# A helical minibinder against a methyltransferase DNA-binding domain

The surface covered by this binder centres on a target helix and the loop leading into it. Two tryptophans and an arginine project from the helix, while a neighbouring helix adds glutamine and arginine side chains along one edge. The target is a methylated-DNA-[protein]-cysteine S-methyltransferase DNA binding domain-containing protein from Oceanospirillaceae, and its partner is an 84-residue minibinder. All structures and binding effects described here are inferred by computation, and none has been observed experimentally.

Target sequence: MKDPQQQKQKEPQDQQLLRRQQLYQTIAAIPMGKVASYGQLAALAGQVGAARWVGWCLRHLPKDSSLPWHRVITASGKLAFPPATADYVRQRQKLEQEGVRLHKHKVAMQQYQWRP

Starting binder sequence: SEELQELLYEALDAIEEILKEEGYDEESLNQFKKEADKLEKKGTPRAIRRFVKKMDRLFPSPRVKAKMRRAFETLKRIADELEN

Predicted complex (target, then binder):
């Protein structure tokens, strides 16, 4: 039997953890050479409409995370960072190494969007 | 705290989904998005409470208010915890 303090912590924090785990499994499933939008991942993870939450979860991944966060972009094909930033360059390079091409800082979603 | 930020984004997403389900037009959804952006940038207890009051004025339907109750309670709790 679980102690009372652990039961109190479980209700809201356990639901958040389970939702994050479902999202992480969904992100991990994005194939090399494909991309997914924040809203698409929210829906696939059972959290329809939760695009802001997906963005927050990605920004708070551990520094050493092996999840393919670079494959997550906007529905319009924009990367997560402004083009003048080092983080934009890093995300772009990871995508280009996987064969995803950008044109004017955007990914052609009709060509590269993951269709699971 | 990071957990409070996560709850903030979840509450904002929930409110937007309710407005879509209730059939509000694009102008109303855009006004919601503008207010949500302001809250996200400020992130203070005062900004949260102002946001809730604004939502009550913009969407006065008792049906919509009832659907938003849980999200509003979450936002108020975030504001209270940020002050403590």
């Amino acid at each position: 039997m679980k102690d009372p303090q652990q039961q109190k912590q479980k209700e809201p924090q356990d639901q958040q953890l389970l939702r994050r785990q479902q999202l992480y499994q969904t992100i991990a499933a994005i194939p090399m050479g494909k991309v997914a939008s924040y809203g698409q991942l929210a829906a696939l993870a059972g959290q329809v409409g939760a695009a802001r939450w997906v963005g927050w979860c990605l920004r708070h991944l551990p520094k050493d995370s092996s999840l393919p966060w670079h494959r997550v972009i906007t529905a319009s094909g924009k990367l997560a960072f402004p083009p003048a930033t080092a983080d934009y360059v890093r995300q772009r390079q990871k995508l280009e190494q996987e064969g995803v091409r950008l044109h004017k800082h955007k990914v052609a979603m009709q060509q590269y969007q993951w269709r699971p | 705290s990071e957990e409070l930020q996560e709850l903030l984004y979840e509450a904002l997403d929930a409110i937007e989904e309710i407005l879509k389900e209730e059939g509000y037009d694009e102008e109303s959804l855009n006004q919601f998005k503008k207010e949500a952006d302001k809250l996200e940038k400020k992130g203070t207890p005062r900004a949260i409470r102002r946001f809730v009051k604004k939502m009550d004025r913009l969407f006065p339907s008792p049906r919509v208010k009832a659907k938003m109750r849980r999200a509003f309670e979450t936002l108020k709790r975030i504001a209270d915890e940020l002050e403590n």

The binder's first helix initially lies across target Arg52, Trp53 and Trp56, and its second helix also reaches Arg52. Each design is made from, and compared with, the current lead, meaning the best design up to that point.

## The first helix against Arg52, Trp53 and Trp56

The first design mutates binder aspartate 13 and isoleucine 48, both to phenylalanine. Asp13 rests against target Gly49, Ala50 and Arg52, forms a salt bridge with Arg52 and hydrogen bonds to the backbone of Arg52 and Trp53. Ile48, in the third helix, has no stable target contact. Introduced into the starting binder, the pair is predicted to impair binding and is dropped. No reliable bound arrangement emerges. Asp13 sits at the start of the target helix, where backbone amides suit a small carboxylate, so a bulky ring probably fits poorly, although the two mutations are not separated.

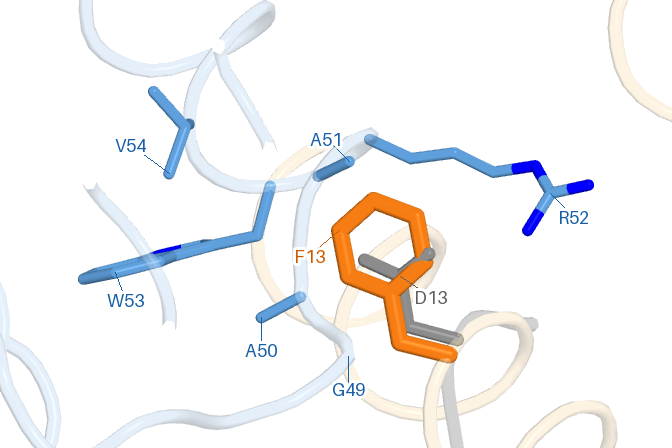
Aspartate 13 to phenylalanine, laid onto the earlier pose, with the old side chain gray, the new one orange and target residues Gly49 to Val54 blue. Only one of the repeated predictions is pictured each time, with dashes for its possible hydrogen bonds; the text goes by what most predictions agree on, which may be fewer bonds.

The next design changes binder glutamate 10 to methionine. The glutamate pairs with target Arg19 and both touches and hydrogen bonds to Trp53. Predicted affinity goes up, and this design becomes the current lead. Met10 gives up the polar bonds but lies against both residues, suggesting that a flexible, nonpolar side chain better suits the indole ring and the arginine's aliphatic stem.

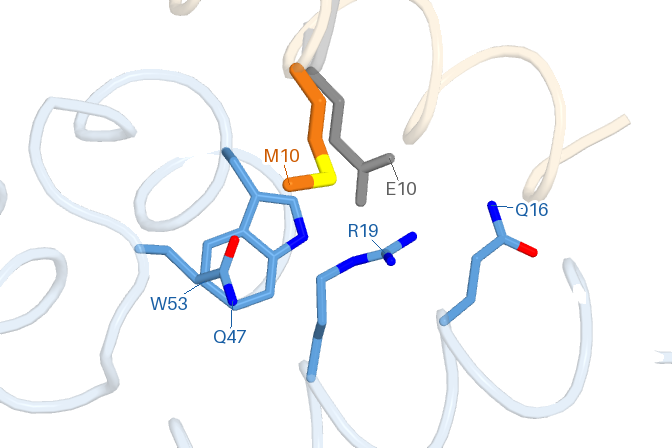
Glutamate 10 to methionine, beside target Arg19 and Trp53.

Binder glutamine 5 to glutamate is then combined with lysine 33 to asparagine. Gln5 lies against target Trp56 and hydrogen bonds to it, whereas Lys33 only grazes Arg52. Modelling suggests better binding, and both mutations are carried forward. Glu5 keeps the Trp56 contacts, and Asn33 gains a hydrogen bond to Arg52. Both mutations also make the binder more negative beside an arginine-rich surface, so either could be responsible.

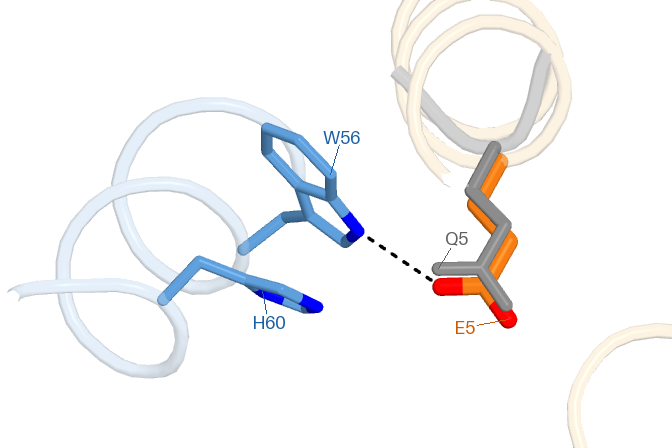
Glutamine 5 to glutamate, with target Trp56 and His60.

## The rim, the central loop and the supporting helices

Three binder mutations follow: glutamate 3 to glutamine, glutamate 17 to arginine and lysine 53 to arginine. Glu3 brushes target Gln13 and Gln16, Glu17 brushes Val48 and Gly49, and Lys53 has no persistent partner on the target. The computed verdict is an equivalent binder, so the current lead stands. Gln3 hydrogen bonds to target Gln16, Arg17 skims Val48, and the binder's Arg53 remains uninvolved. A hydrogen bond at the rim may gain little because it competes with water.

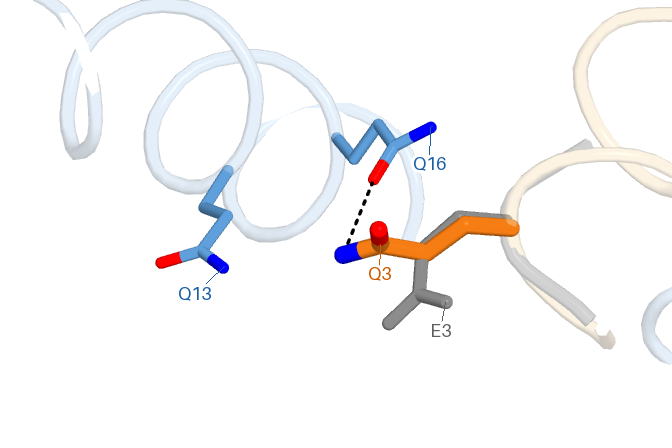
Glutamate 3 to glutamine, near target Gln13 and Gln16.

Another design combines binder glutamate 2 to asparagine, leucine 7 to asparagine and aspartate 13 to tryptophan. Glu2 lies against target Trp56 and His60, Leu7 just reaches Gln16, and Asp13 holds the backbone of Arg52 and Trp53. The variant is predicted to bind far less strongly than the current lead. Its placement is uncertain, so new contacts cannot be assigned, but an indole is plausibly too large for the aspartate's site.

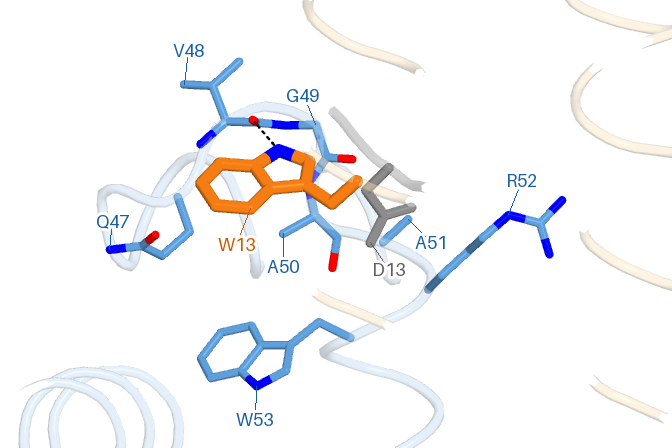
Aspartate 13 to tryptophan, with target residues Gln47 to Trp53.

Binder leucine 29 to phenylalanine, alanine 79 to valine and glutamate 81 to aspartate alter positions in the second and fourth helices that lack lasting target contacts. Relative to the current lead, computed affinity decreases. The new residues also stay out of the interface, although binder Glu3 now leans on target Gln16. The contacts do not explain the loss.

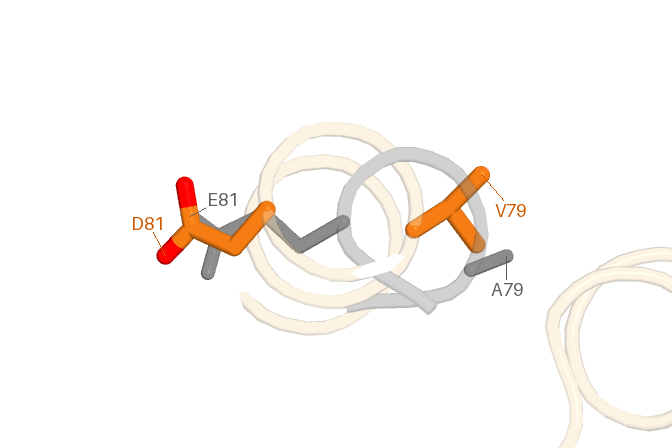
Glutamate 81 to aspartate and alanine 79 to valine, with no target residue close enough to draw.

Binder glutamate 3 to glutamine is next made alone, at its marginal contact with target Gln13 and Gln16. Placed in the current lead, it leaves predicted binding about the same and is not kept. Gln3 meets those glutamines just as lightly, suggesting that charge matters little here.

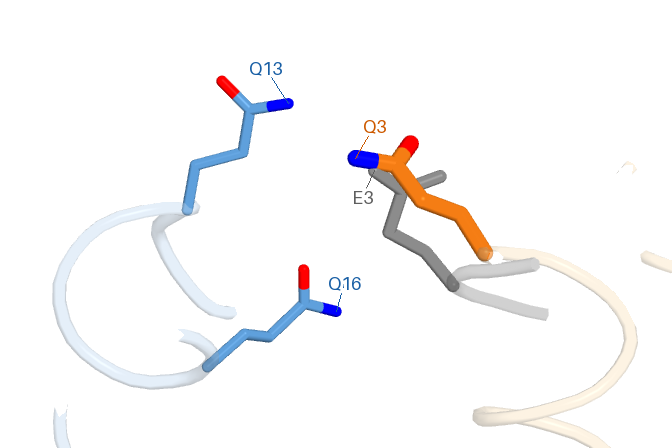
Glutamate 3 to glutamine alone, beside target Gln13 and Gln16.

The following design joins binder methionine 10 to glycine, glutamate 17 to arginine and asparagine 33 to aspartate. Met10 covers target Arg19 and Trp53, Glu17 skirts Val48 and Gly49, and Asn33 hydrogen bonds to Arg52. Predicted affinity goes down. Gly10 loses the methionine's contacts, Arg17 grazes Val48, and Asp33 forms a salt bridge with Arg52. The lost packing probably outweighs any benefit from the new charge pair, though no mutation is isolated.

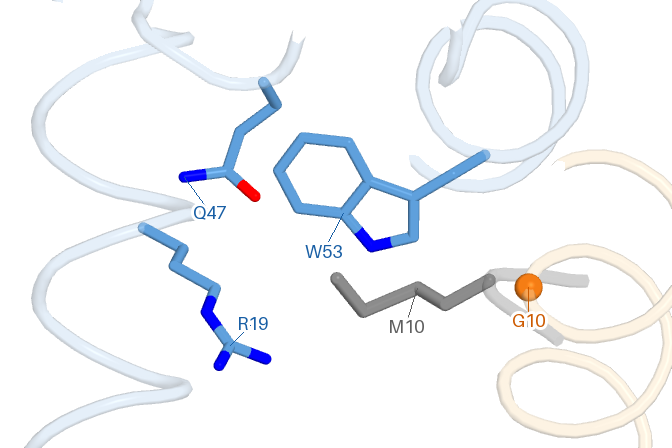
Methionine 10 to glycine, with target Arg19, Gln47 and Trp53.

Binder glutamate 3 to glutamine is then paired with lysine 34 to alanine. Glu3 lightly meets target Gln13 and Gln16, while Lys34 has no regular contact. The calculation suggests essentially unchanged binding, and the current lead remains. Ala34 stays out of the interface, but Gln3 now rests on both glutamines, hydrogen bonding to Gln13 and, through the backbone, to Gln16. Extra contacts at this edge evidently need not improve the prediction.

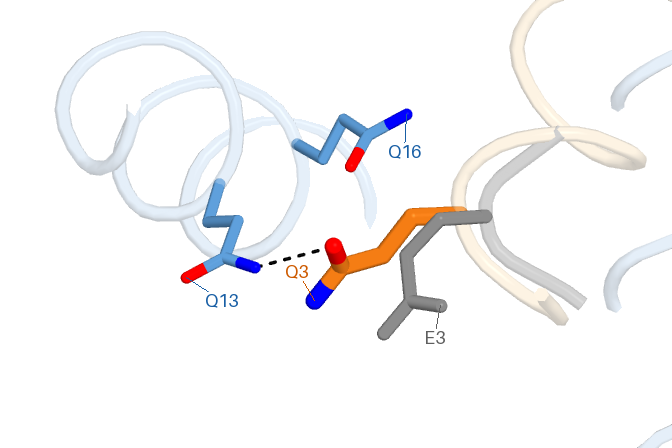
Glutamate 3 to glutamine, shown with target Gln13 and Gln16.

## The Gly49 loop and the surroundings of Arg52

Binder aspartate 13 to glutamine is examined alone. The aspartate nestles against target Gly49, Ala50 and Arg52 and accepts backbone hydrogen bonds from Arg52 and Trp53. The variant is expected to bind much less strongly than the current lead, and it has no well-defined position on the target. This time the loss belongs to position 13. Glutamine can hydrogen bond but is longer and neutral, which suggests that the site needs aspartate's short reach, its negative charge or both.

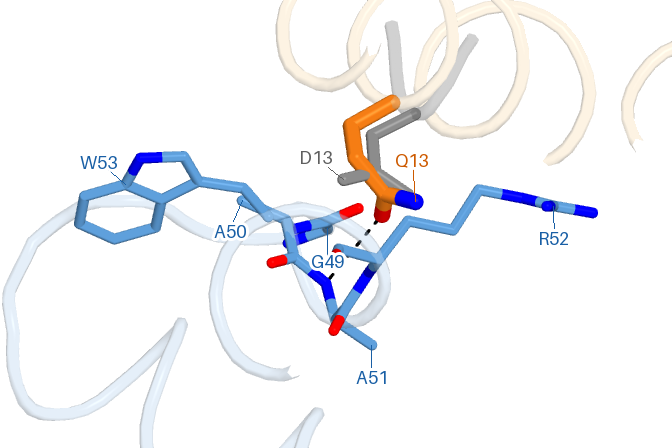
Aspartate 13 to glutamine, beside target residues Gly49 to Trp53.

Binder glutamate 2 to leucine, glutamate 3 to methionine and aspartate 13 to methionine replace three acids. These respectively contact target Trp56 and His60, brush Gln13 and Gln16, and hold the backbone of Arg52 and Trp53. Against the current lead, modelled affinity decreases sharply. No dependable complex is obtained, consistent with methionine being unable to replace the aspartate's hydrogen bonds, although the other mutations may contribute.

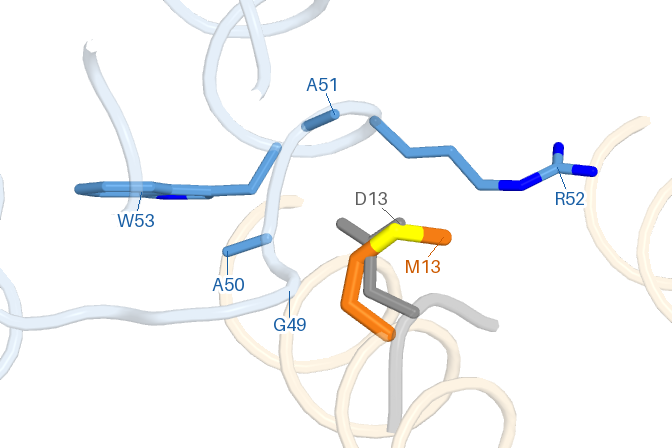
Aspartate 13 to methionine, with target residues Gly49 to Trp53.

Binder leucine 12 to tyrosine and glutamate 16 to arginine change two neighbours of target Arg52, which rests against Leu12 and forms a salt bridge with Glu16. Swapped into the current lead, they are predicted to impair binding severely. Tyr12 still touches Arg52, whereas Arg16 makes no sustained target contact. Repulsion between the arginines is a plausible cause, but the tyrosine's bulk cannot be excluded.

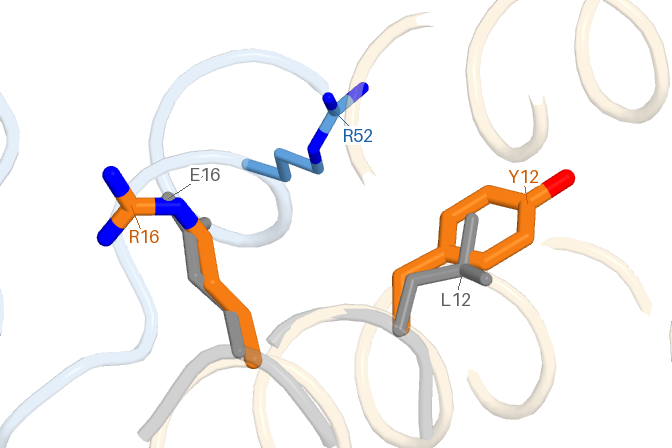
Leucine 12 to tyrosine and glutamate 16 to arginine, around target Arg52.

The next design carries binder leucine 7 to phenylalanine, aspartate 13 to tyrosine and glutamate 17 to glutamine. Leu7 grazes target Gln16, Glu17 grazes Val48 and Gly49, and Asp13 bonds to the start of the target helix. Predicted affinity falls steeply, and the binder cannot be placed with confidence. Given the result for glutamine alone at position 13, losing the aspartate is the likeliest cause.

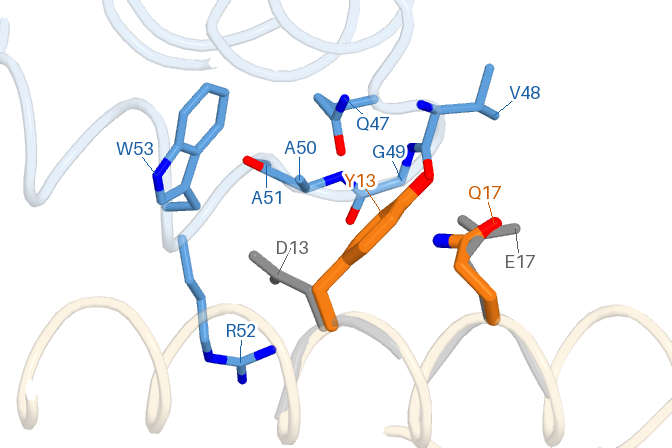
Aspartate 13 to tyrosine and glutamate 17 to glutamine, laid onto the earlier pose beside target residues Gln47 to Trp53.

## The tryptophan face and its borders

Binder glutamate 6 to glutamine neutralises a residue that forms a salt bridge with target Arg20, hydrogen bonds to Trp53 and lies against Arg20, Trp53 and Trp56. Modelling suggests poorer binding. Gln6 preserves the tryptophan contacts but loses Arg20, so the cost probably comes from giving up that interaction without gaining another.

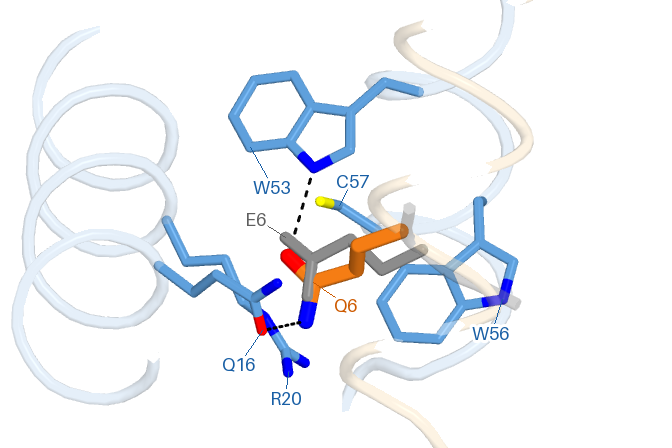
Glutamate 6 to glutamine, among target Gln16, Arg20, Trp53 and Trp56.

Binder tyrosine 9 to tryptophan comes with leucine 12 to glutamate and glutamate 17 to serine. Tyr9 lies against target Arg52 and Trp56, Leu12 meets Arg52, and Glu17 skims Val48 and Gly49. The predicted verdict is an impaired binder. Trp9 retains both partners, but Glu12 scarcely reaches Arg52 and Ser17 only brushes Gly49. Reduced packing at position 12 may contribute, as may the larger ring at position 9.

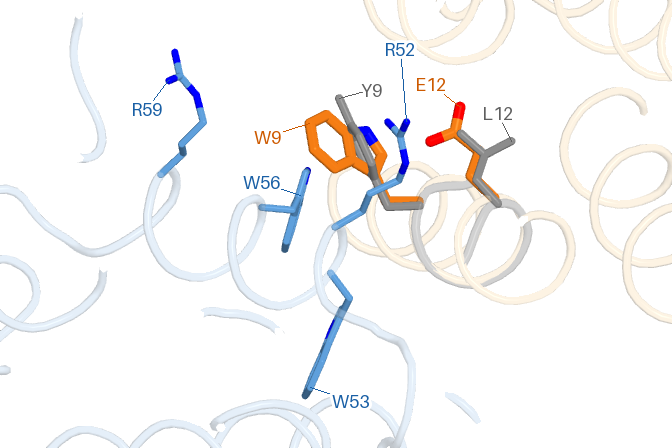
Tyrosine 9 to tryptophan and leucine 12 to glutamate, with target Arg52, Trp53, Trp56 and Arg59.

Binder glutamate 2 to valine, aspartate 13 to leucine and alanine 36 to aspartate are made together. Glu2 contacts target Trp56 and His60, Asp13 engages the loop and adjoining backbone, and Ala36 just reaches Arg52. The variant is computed to bind far more weakly than the current lead, with no trustworthy bound geometry. Leucine branches like aspartate but its side chain cannot accept hydrogen bonds, so shape alone is probably insufficient, allowing for the accompanying mutations.

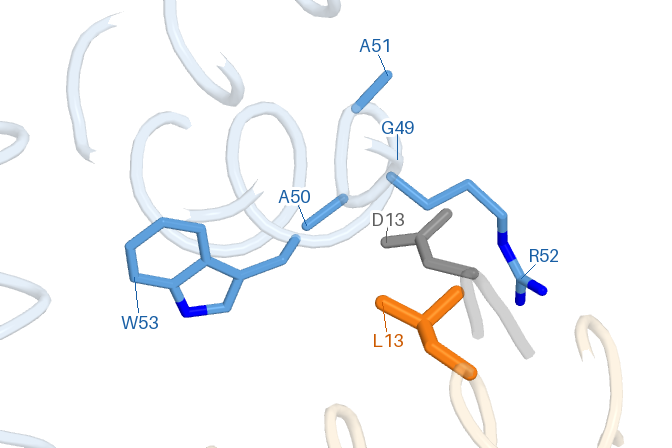
Aspartate 13 to leucine, beside target residues Gly49 to Trp53.

Another design combines binder glutamate 3 to glutamine, leucine 7 to glutamine and alanine 47 to asparagine. Glu3 brushes target Gln13 and Gln16, Leu7 brushes Gln16, and Ala47 has no stable contact. Predicted affinity increases, and all three mutations enter the current lead. Both glutamines remain marginal and Asn47 stays uninvolved, so the contacts do not account for the gain. Since the position 3 mutation is neutral alone, the other two or the combination may matter.

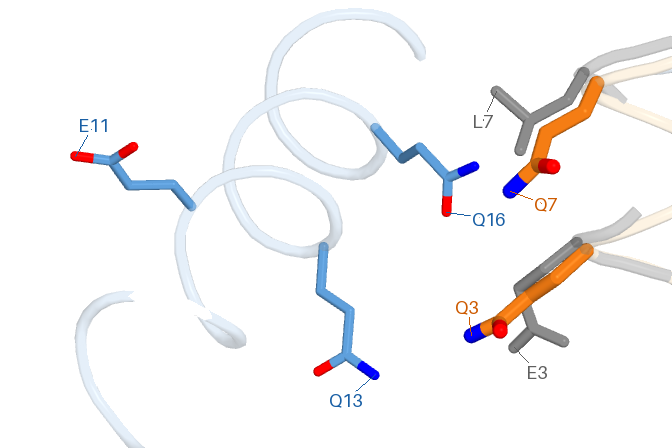
Glutamate 3 and leucine 7, each to glutamine, near target Glu11, Gln13 and Gln16.

Binder tyrosine 9 to arginine, methionine 10 to tyrosine and alanine 36 to serine follow. Tyr9 lies against target Arg52 and Trp56 and hydrogen bonds to Arg59, Met10 covers Arg19 and Trp53, and Ala36 grazes Arg52. Together the mutations greatly impair predicted binding. Arg9 keeps the packing but puts a positive charge near Arg59, while Ser36 remains peripheral. Tyr10 adds contact with target Ala50 and Gln47, hydrogen bonding to the latter. Further hydrogen bonds link binder Glu6 and Gln7 to target Gln16, and Asp13 to the Ala51 backbone. Repulsion at position 9 may outweigh these additions, though a poor fit of Tyr10 is also possible.

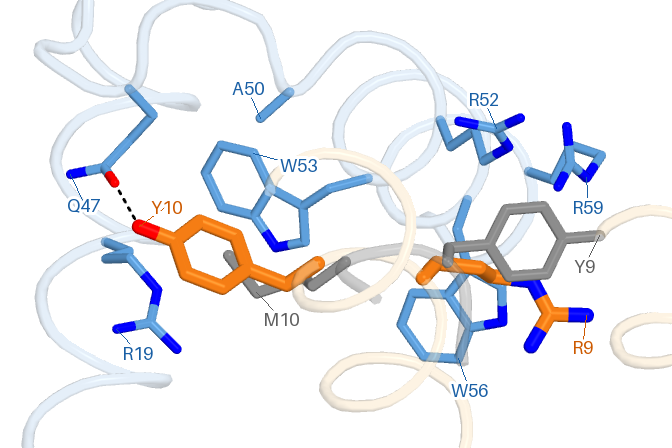
Tyrosine 9 to arginine and methionine 10 to tyrosine, with target Arg19, Gln47, Arg52, Trp53, Trp56 and Arg59.

Binder glutamate 6 to arginine is combined with phenylalanine 32 to tyrosine and glutamate 40 to glutamine. Glu6 pairs with target Arg20 and contacts both tryptophans, Phe32 skims Arg52, and Glu40 forms a salt bridge with Arg52. Predicted affinity goes up, and all three mutations are kept. Arg6 lies against target Gln16 and Trp56 and hydrogen bonds to Gln16, Gln40 touches and hydrogen bonds to Arg52, and Tyr32 has no lasting contact. Elsewhere, binder Leu12 regains its packing against Arg52, Glu16 loses its salt bridge to that residue, and Met10 leaves Arg19. The new packing and hydrogen bonds may more than replace the lost charge pairs, but no single mutation can be credited.

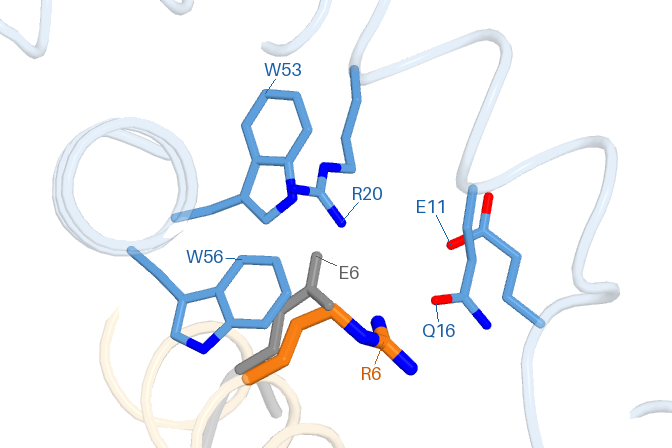
Glutamate 6 to arginine, among target Glu11, Gln16, Arg20, Trp53 and Trp56.

## The assembled interface

This last design is the best overall. Its interface is modelled with confidence, and its predicted binding is far better than that of the starting binder. It carries the new residues Gln3, Glu5, Arg6, Gln7, Met10, Tyr32, Asn33, Gln40 and Asn47.

Final binder sequence: SEQLERQLYMALDAIEEILKEEGYDEESLNQYNKEADKLQKKGTPRNIRRFVKKMDRLFPSPRVKAKMRRAFETLKRIADELEN

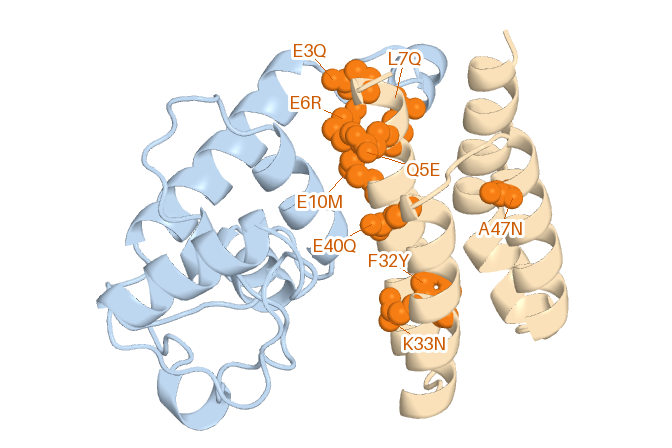
The final complex, with the target pale blue, the binder pale orange and side chains that differ from the start as orange spheres.

Above all, the predictions favor aspartate at binder position 13, accepting backbone hydrogen bonds at the start of the target helix. Every design that replaces it fares worse, whether the substitute is aromatic, aliphatic or polar. Along the same binder helix, they favor methionine at position 10 against target Trp53, and tyrosine at position 9 among Arg52, Trp56 and Arg59. Binder Glu2, Glu5 and Arg6 also cover Trp56, with Glu2 hydrogen bonding to His60. Position 6 accommodates either charge in the contexts examined, apparently provided that it finds a partner such as target Arg20 or Gln16.

Around target Arg52, the favored arrangement mixes nonpolar packing from binder Leu12, neutral hydrogen bonds from Asn33 and Gln40, and a salt bridge from Asp37. Additional rim contacts at position 3 bring little predicted benefit. The clearest change to avoid is the loss of Asp13. Less certainly, because they occur alongside other mutations, the predictions also disfavor removing the packing at positions 10 and 12, or placing arginine at positions 9 and 16, where it faces the target's own arginines.